The target was a transglutaminase-like domain-containing protein from Campylobacterales, possibly just one domain of it. Its site combined an acidic helical patch, neighboring strands and loops bearing hydrophobic side chains and lysines. The binder was a 123-residue nanobody. All structures here were modeled, so every effect on binding is a prediction, not a measurement.

Target sequence: MNQVRMDDYTKRLSFHLSKGCKKNELCEVQSFLDLVTNIPYKINESIARSSKHVIKQNYGDCDDKSNLLISLLKAKNYEAYFVLVPKHIFVIVHLKNKLKNKKALYVNKKAFYILESTATNSKIGFRFKYNFDEIEAIIDPFKNKKLLIKSLEYK

Starting nanobody: QVQLVESGGGLVQAGGSLRLSCAASGAFSSLIAMTWFRQAPGKEREFVAAVGFKSRRLTYLPSVKGRFTISRDNAKNTVYLQMSSLKPEDTAVYYCGGGRLTFSRDPEDMNYWGQGTQVTVSS

Predicted structure:
Amino acid sequence: MNQVRMDDYTKRLSFHLSKGCKKNELCEVQSFLDLVTNIPYKINESIARSSKHVIKQNYGDCDDKSNLLISLLKAKNYEAYFVLVPKHIFVIVHLKNKLKNKKALYVNKKAFYILESTATNSKIGFRFKYNFDEIEAIIDPFKNKKLLIKSLEYK
Amino acid sequence: QVQLVESGGGLVQAGGSLRLSCAASGAFSSLIAMTWFRQAPGKEREFVAAVGFKSRRLTYLPSVKGRFTISRDNAKNTVYLQMSSLKPEDTAVYYCGGGRLTFSRDPEDMNYWGQGTQVTVSS
């Protein structure tokens, strides 16, 4: 299992994107998601190349955009993980405040919202469109560790 | 709450076939997937094949794809591993694992295990 590492460029970018949000987690996380969904493929590939290579060796192909997104979140101390499903990886993030009219993936009784970096006009709390038997793993790429799942609900 | 019992192992010549069964009893409806693993002497337990119950997704170890087929009989709460074109390197104890939460190839994610059934392939 390979570890994703934070660099100074990503830290600066995360801080810049969050400056106008006044510690509002919705504002910060949506700003990270907006950046990632609009970043050109070549630029995103350059930023996340080593992380993509490392993840691909252990858990299949990981989108450069997903690596960037989770790095931006980590730089602001958000709890976030990769969810591996057939031929796709997406990010889930814990928010302190529950989103109105959005379902969350409850992992070990803690609420996580889906961030889909490949969808146009993607919003925090993107719907979960898989069966649980399609989830292959939930991964903390910064600790190079698979999360031990004791309970799982989508509500 | 779930008991898993493997059967169908034995001694077979190379090129032969065996059908393994994993019968589940107890709270079978709590399982979302069943997975076959194998372990040869001195080696770690290795993923072989899995079936997701709702998605009907099938996944195989590359070295057995095309030779092994996993299937499920919902009426009997049983999962099968049909093995054909067997090779000496397929010799191992075969284990059935049951998962309640995710579709995983990792032994640590299994909630239930059977006792195993020996498969020996002679040349």

Numbering runs sequentially along each chain and follows no antibody scheme. At the start, the nanobody's CDR1 and CDR2 gathered around target D133, while CDR3 lay along target I135 and I149 to S151 and paired with target K146.

## Round 1: F53L

Relative to the starting design, F53L was predicted to bind far worse. Binder F53, in CDR2, had hydrogen-bonded to target D133 through its backbone, and the variant could not be placed reliably. Leucine offers the same backbone, so that contact does not explain the loss; the ring may have helped shape the loop.

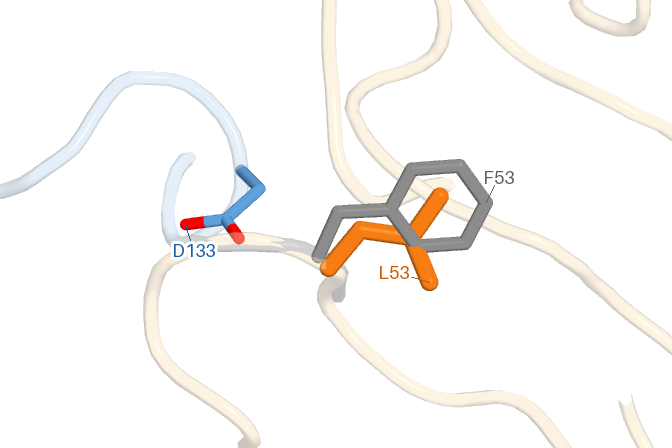
F53L beside target D133, with the old side chain in gray, the new one in orange and target residues in blue. Here and below, any dashes link polar atoms that lie close in one sampled model; the description keeps to bonds found in a majority of the models.

## Round 2: I32V and R100K

The I32V and R100K variant's predicted affinity was lower than that of the starting design. Binder I32, in CDR1, had rested against target F132 and D133, while R100, in CDR3, had no lasting contact. The variant's position was uncertain. Valine may have filled less space, but the two effects could not be separated.

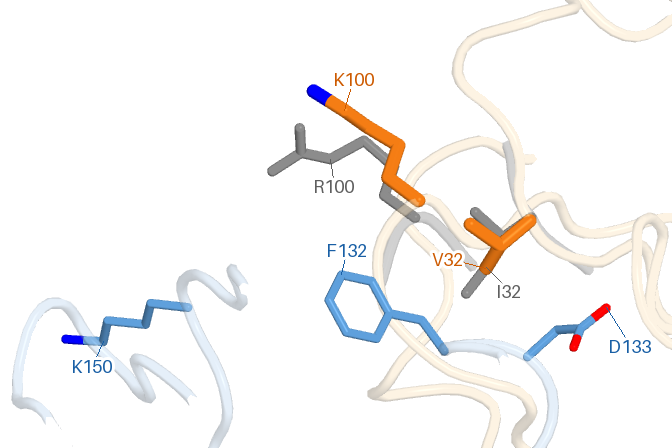
I32V and R100K with target F132, D133 and K150.

## Round 3: T102I

When T102I was introduced into the starting design, predicted binding improved. Binder T102, in CDR3, had touched target I135, and isoleucine reached I149 as well. Trading a hydroxyl for more hydrocarbon plausibly suited these nonpolar neighbors. T102I was carried forward.

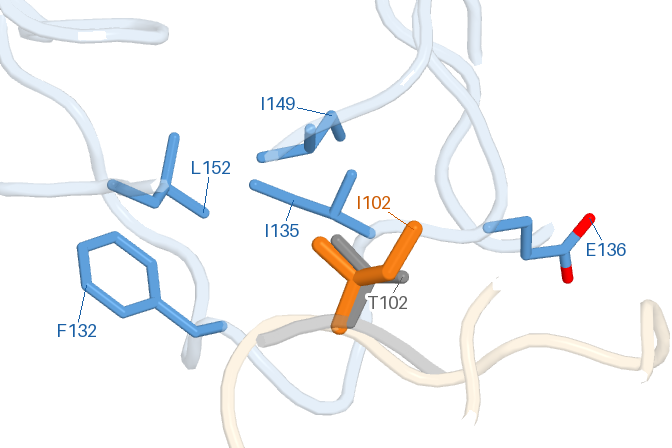
T102I among target F132, I135, E136, I149 and L152.

## Round 4: S55K

Relative to the best design so far, S55K was expected to bind far worse. Binder S55, in CDR2, had hydrogen-bonded to target D133 through both backbone and side chain, and leaned on E134. No dependable arrangement emerged with lysine. Its charge complements these acids, but it was perhaps too long to replace the close-set hydroxyl.

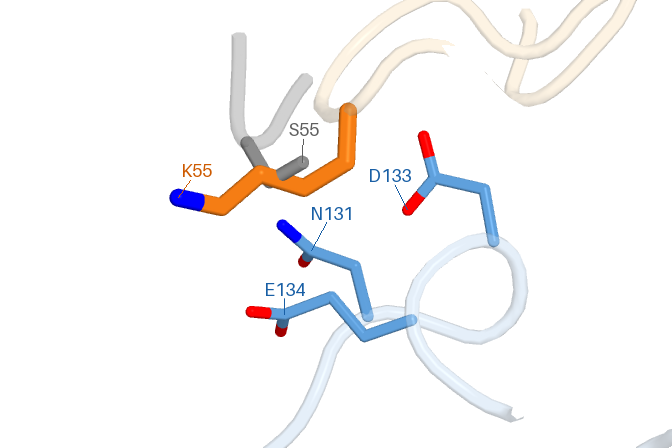
S55K near target N131, D133 and E134.

## Round 5: L101M and I102W

With L101M and I102W together, computed affinity was far lower than for the best design so far. In CDR3, L101 had lain against target I149, K150 and S151, and I102 against I135 and I149. The variant had no well-defined binding position. Tryptophan may have crowded the patch, though flexible methionine could also have contributed.

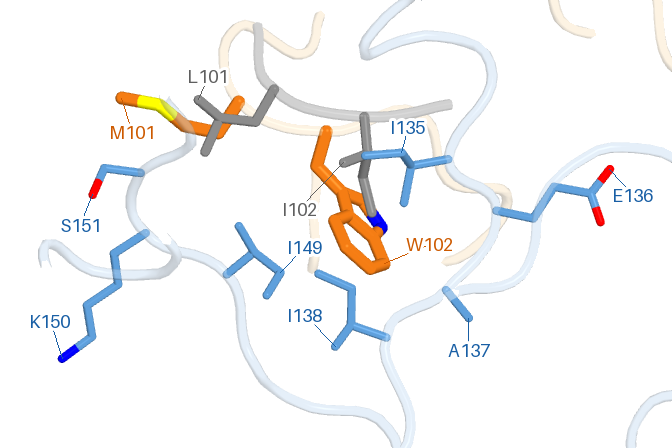
L101M and I102W with target I135 to I138 and I149 to S151.

## Round 6: I32A

When I32A entered the best design so far, modeled binding declined sharply. Binder I32 had covered target F132 and D133, and the alanine variant did not settle convincingly on the site. This lone replacement suggested that hydrophobic bulk mattered here, either against the target or in supporting the binder's loops.

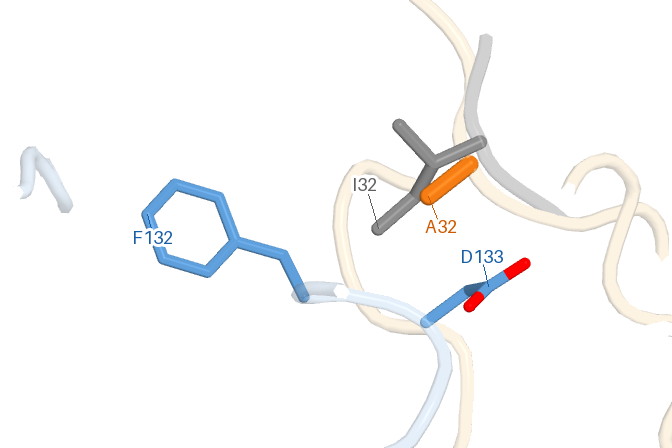
I32A, laid onto the earlier design's pose, beside target F132 and D133.

## Round 7: G52R

Compared with the best design so far, G52R was predicted to bind better. Binder G52, in CDR2, had only grazed target D133. Arginine hydrogen-bonded to the D133 backbone, lay against D133 and E136, and formed a salt bridge with E136. Its long, positive side chain appeared well matched to this acidic patch.

Nearby, binder R57 switched its salt bridge and packing from target E136 to E134, binder F103 gained contact with E136, and binder I32 lost touch with target F132. G52R was kept.

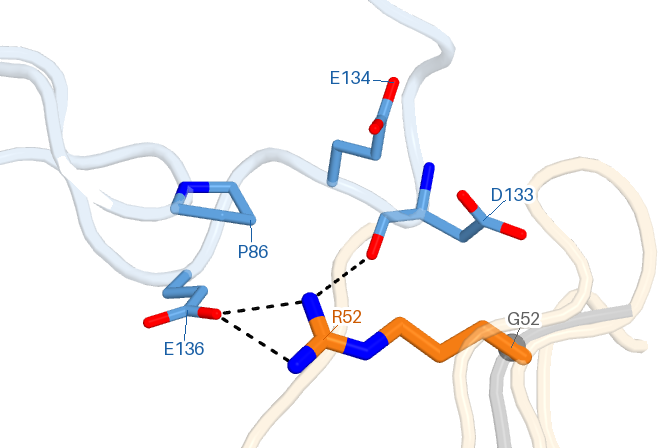
G52R with target P86, D133, E134 and E136.

## Round 8: I32V and K54R

The I32V and K54R variant's expected affinity was far lower than that of the best design so far. Binder V32 still touched target D133, and R54, in CDR2, kept lysine's contact with N131 and backbone hydrogen bond to D133. Elsewhere, target E136 lost its packing with binder R52 and a salt bridge that the best design made through R105. Those indirect changes may have mattered, but neither replacement could be singled out.

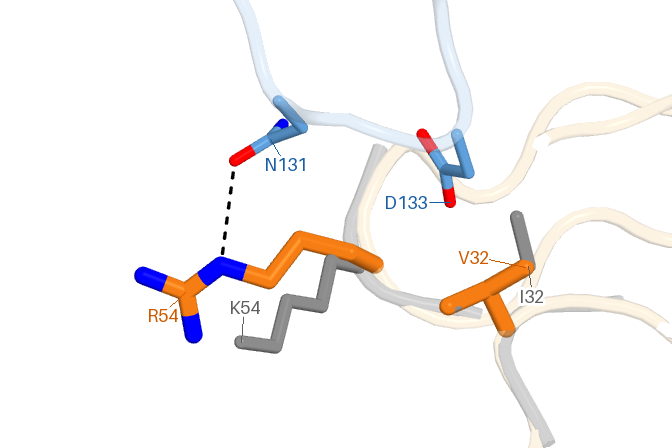
I32V and K54R beside target N131 and D133.

## Round 9: R52K

When R52K was made in the best design so far, predicted binding fell steeply. Binder R52 had linked the target's D133 backbone to E136, and lysine yielded no trustworthy complex. Positive charge alone seemed insufficient. Arginine's flat guanidinium can bond in several directions, whereas lysine may have brought charge into space that glycine left empty without satisfying it.

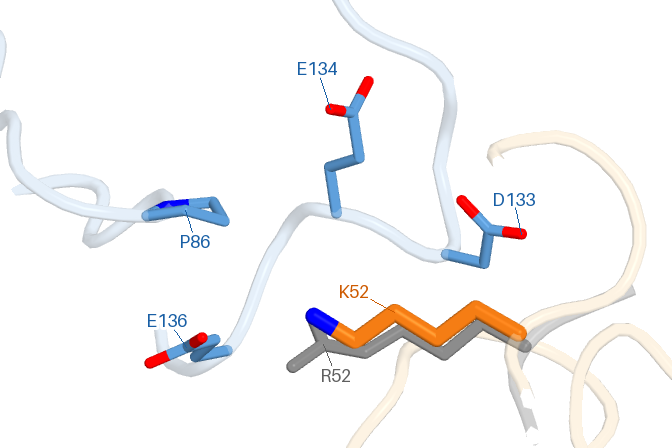
R52K with target P86, D133, E134 and E136.

## Round 10: F103N

Relative to the best design so far, F103N was predicted to bind far worse. Binder F103, in CDR3, had made a backbone-to-backbone hydrogen bond with target I135 and rested on E136. The variant's placement was unreliable. Small, polar asparagine may have lacked the bulk to hold that backbone pairing in position.

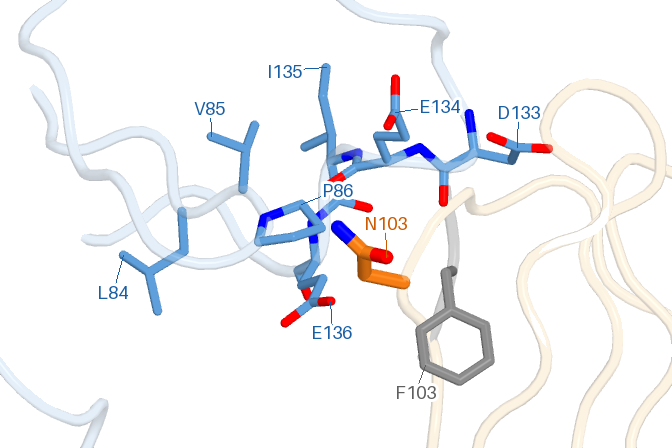
F103N, laid onto the earlier design's pose, with target L84 to P86 and D133 to E136.

## Round 11: D109Y

The D109Y variant's predicted affinity was far below that of the best design so far. Binder D109, in CDR3, had formed a salt bridge with target K146, and no clear binding mode remained with tyrosine. Removing the negative charge and adding a large ring could both have hurt.

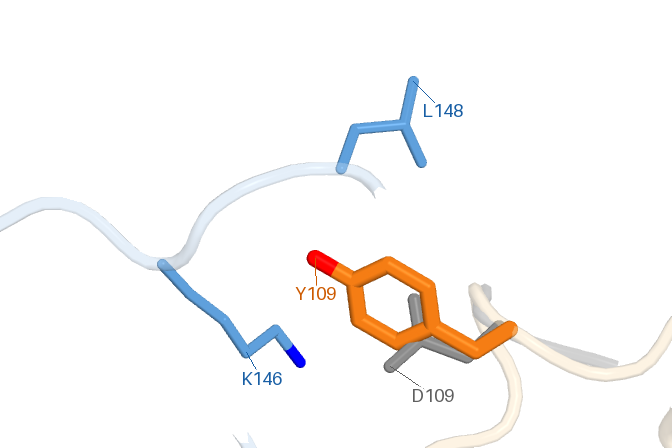
D109Y, laid onto the earlier design's pose, near target K146 and L148.

## Round 12: L101I

When L101I was introduced into the best design so far, modeled binding held about steady. Binder L101 by then touched target I149 and K150, and isoleucine also reached S151 and L152. Either branched hydrocarbon seemed to suit this surface, and the wider contact brought no clear gain. Leucine stayed.

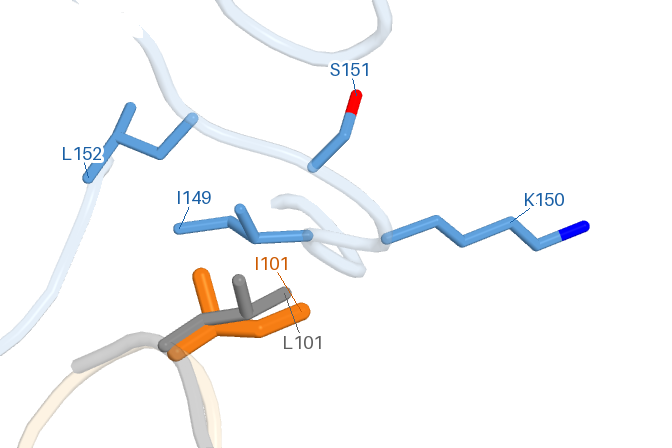
L101I along target I149, K150, S151 and L152.

## Round 13: S55Y

Against the best design so far, S55Y was expected to bind far worse. The variant could not be positioned with confidence, leaving no evidence of serine's bonds to target D133 or its contact with E134. Tyrosine retains a hydroxyl, but its ring presumably held that group too far out.

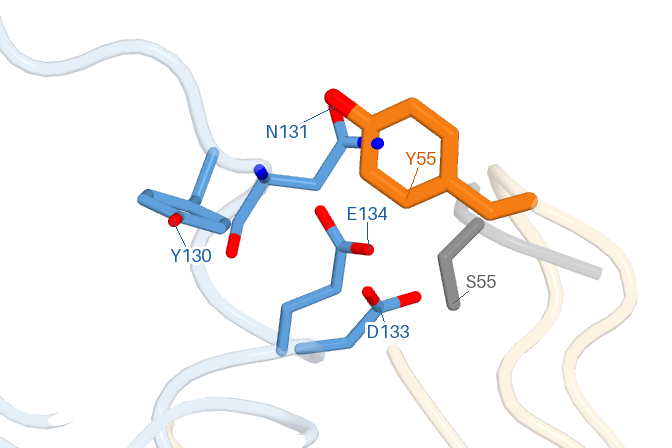
S55Y, laid onto the earlier design's pose, with target Y130, N131, D133 and E134.

## Round 14: S55D

The S55D variant's computed affinity was far lower than that of the best design so far, and its location on the target was unresolved. Aspartate would replace the hydrogen-bond donor facing target D133 with a like charge, also close to E134. Together with lysine and tyrosine, it pointed to a need for a small, neutral donor.

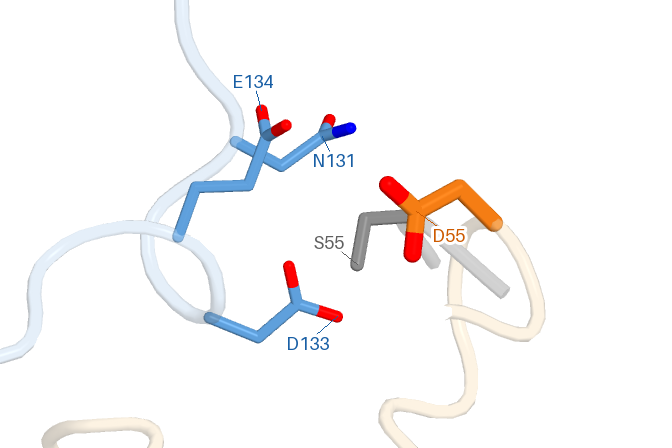
S55D, laid onto the earlier design's pose, near target N131, D133 and E134.

## Round 15: G99L and R105K

When G99L and R105K were added to the best design so far, predicted binding improved. In CDR3, neither G99 nor L99 touched the target consistently. K105 gave up arginine's salt bridge with target E136, and binder F103 also lost contact with E136. The contacts therefore did not explain the gain. Leucine might have steadied the loop, but neither replacement was tested alone. Both were carried forward.

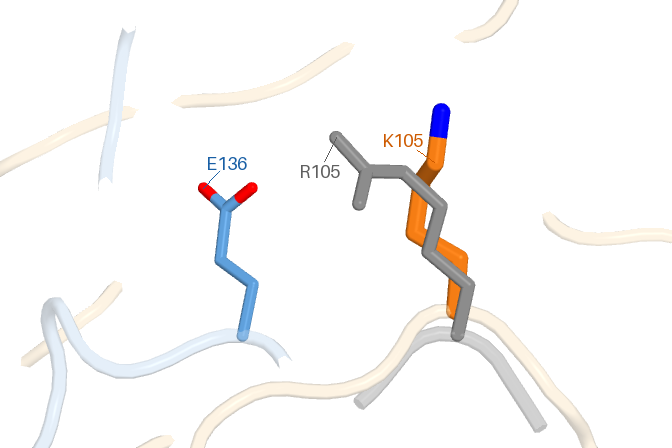
R105K near target E136.

## Round 16: D109N

Relative to the best design so far, D109N was predicted to bind worse. Binder D109's salt bridge with target K146 disappeared, and asparagine found no stable partner. Since the two side chains are similar in size, this suggested that the charge itself mattered, consistent with D109Y.

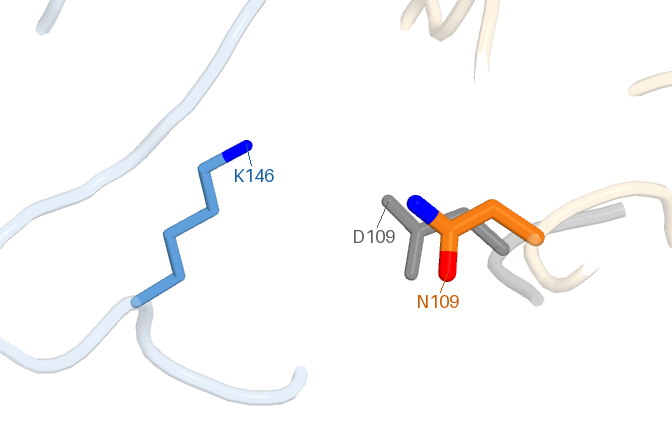
D109N beside target K146.

## The resulting design

The best design overall came from round 15 and carried G52R, G99L, T102I and R105K. It was predicted to bind far better than the starting nanobody, with a confidently modeled interface.

Final nanobody: QVQLVESGGGLVQAGGSLRLSCAASGAFSSLIAMTWFRQAPGKEREFVAAVRFKSRRLTYLPSVKGRFTISRDNAKNTVYLQMSSLKPEDTAVYYCGGLRLIFSKDPEDMNYWGQGTQVTVSS

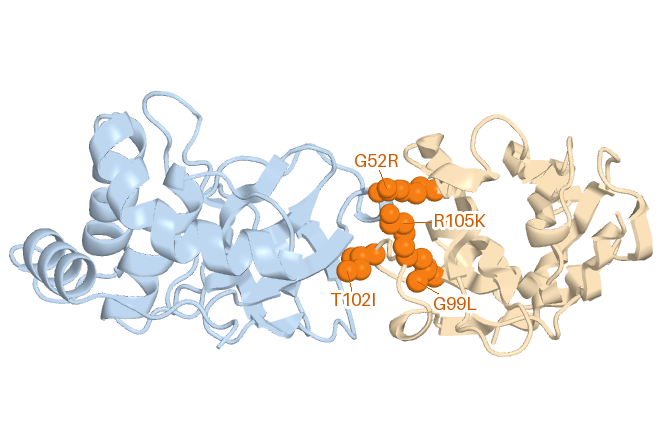
The whole final complex, with the target in pale blue, the binder in pale orange and side chains that differ from the start as orange spheres.

## What the target wants

The predictions favored a CDR2 fitted closely around target D133, with backbone hydrogen bonds from binder F53, K54 and S55 and a small, neutral hydroxyl at 55. Arginine at 52 tied the D133 backbone to target E136, while binder R57 paired with E134. Isoleucine at 32 and phenylalanine at 53 were preferred over the smaller side chains tried.

In CDR3, the models favored leucine or isoleucine at 101 against target I149 and K150. They also favored isoleucine at 102, whose contact with target I135 persisted in the final design although that with I149 did not, and phenylalanine at 103, pairing with the I135 backbone. Binder D106 and D109 met target K146, and the charge at 109 appeared worth keeping. L99 and K105 were supported only as a pair.

The predictions argued against lysine at 52, bulk or charge at 55, alanine at 32, leucine at 53, asparagine at 103, neutral residues at 109, and M101 combined with W102. Both pairs containing I32V also fared poorly.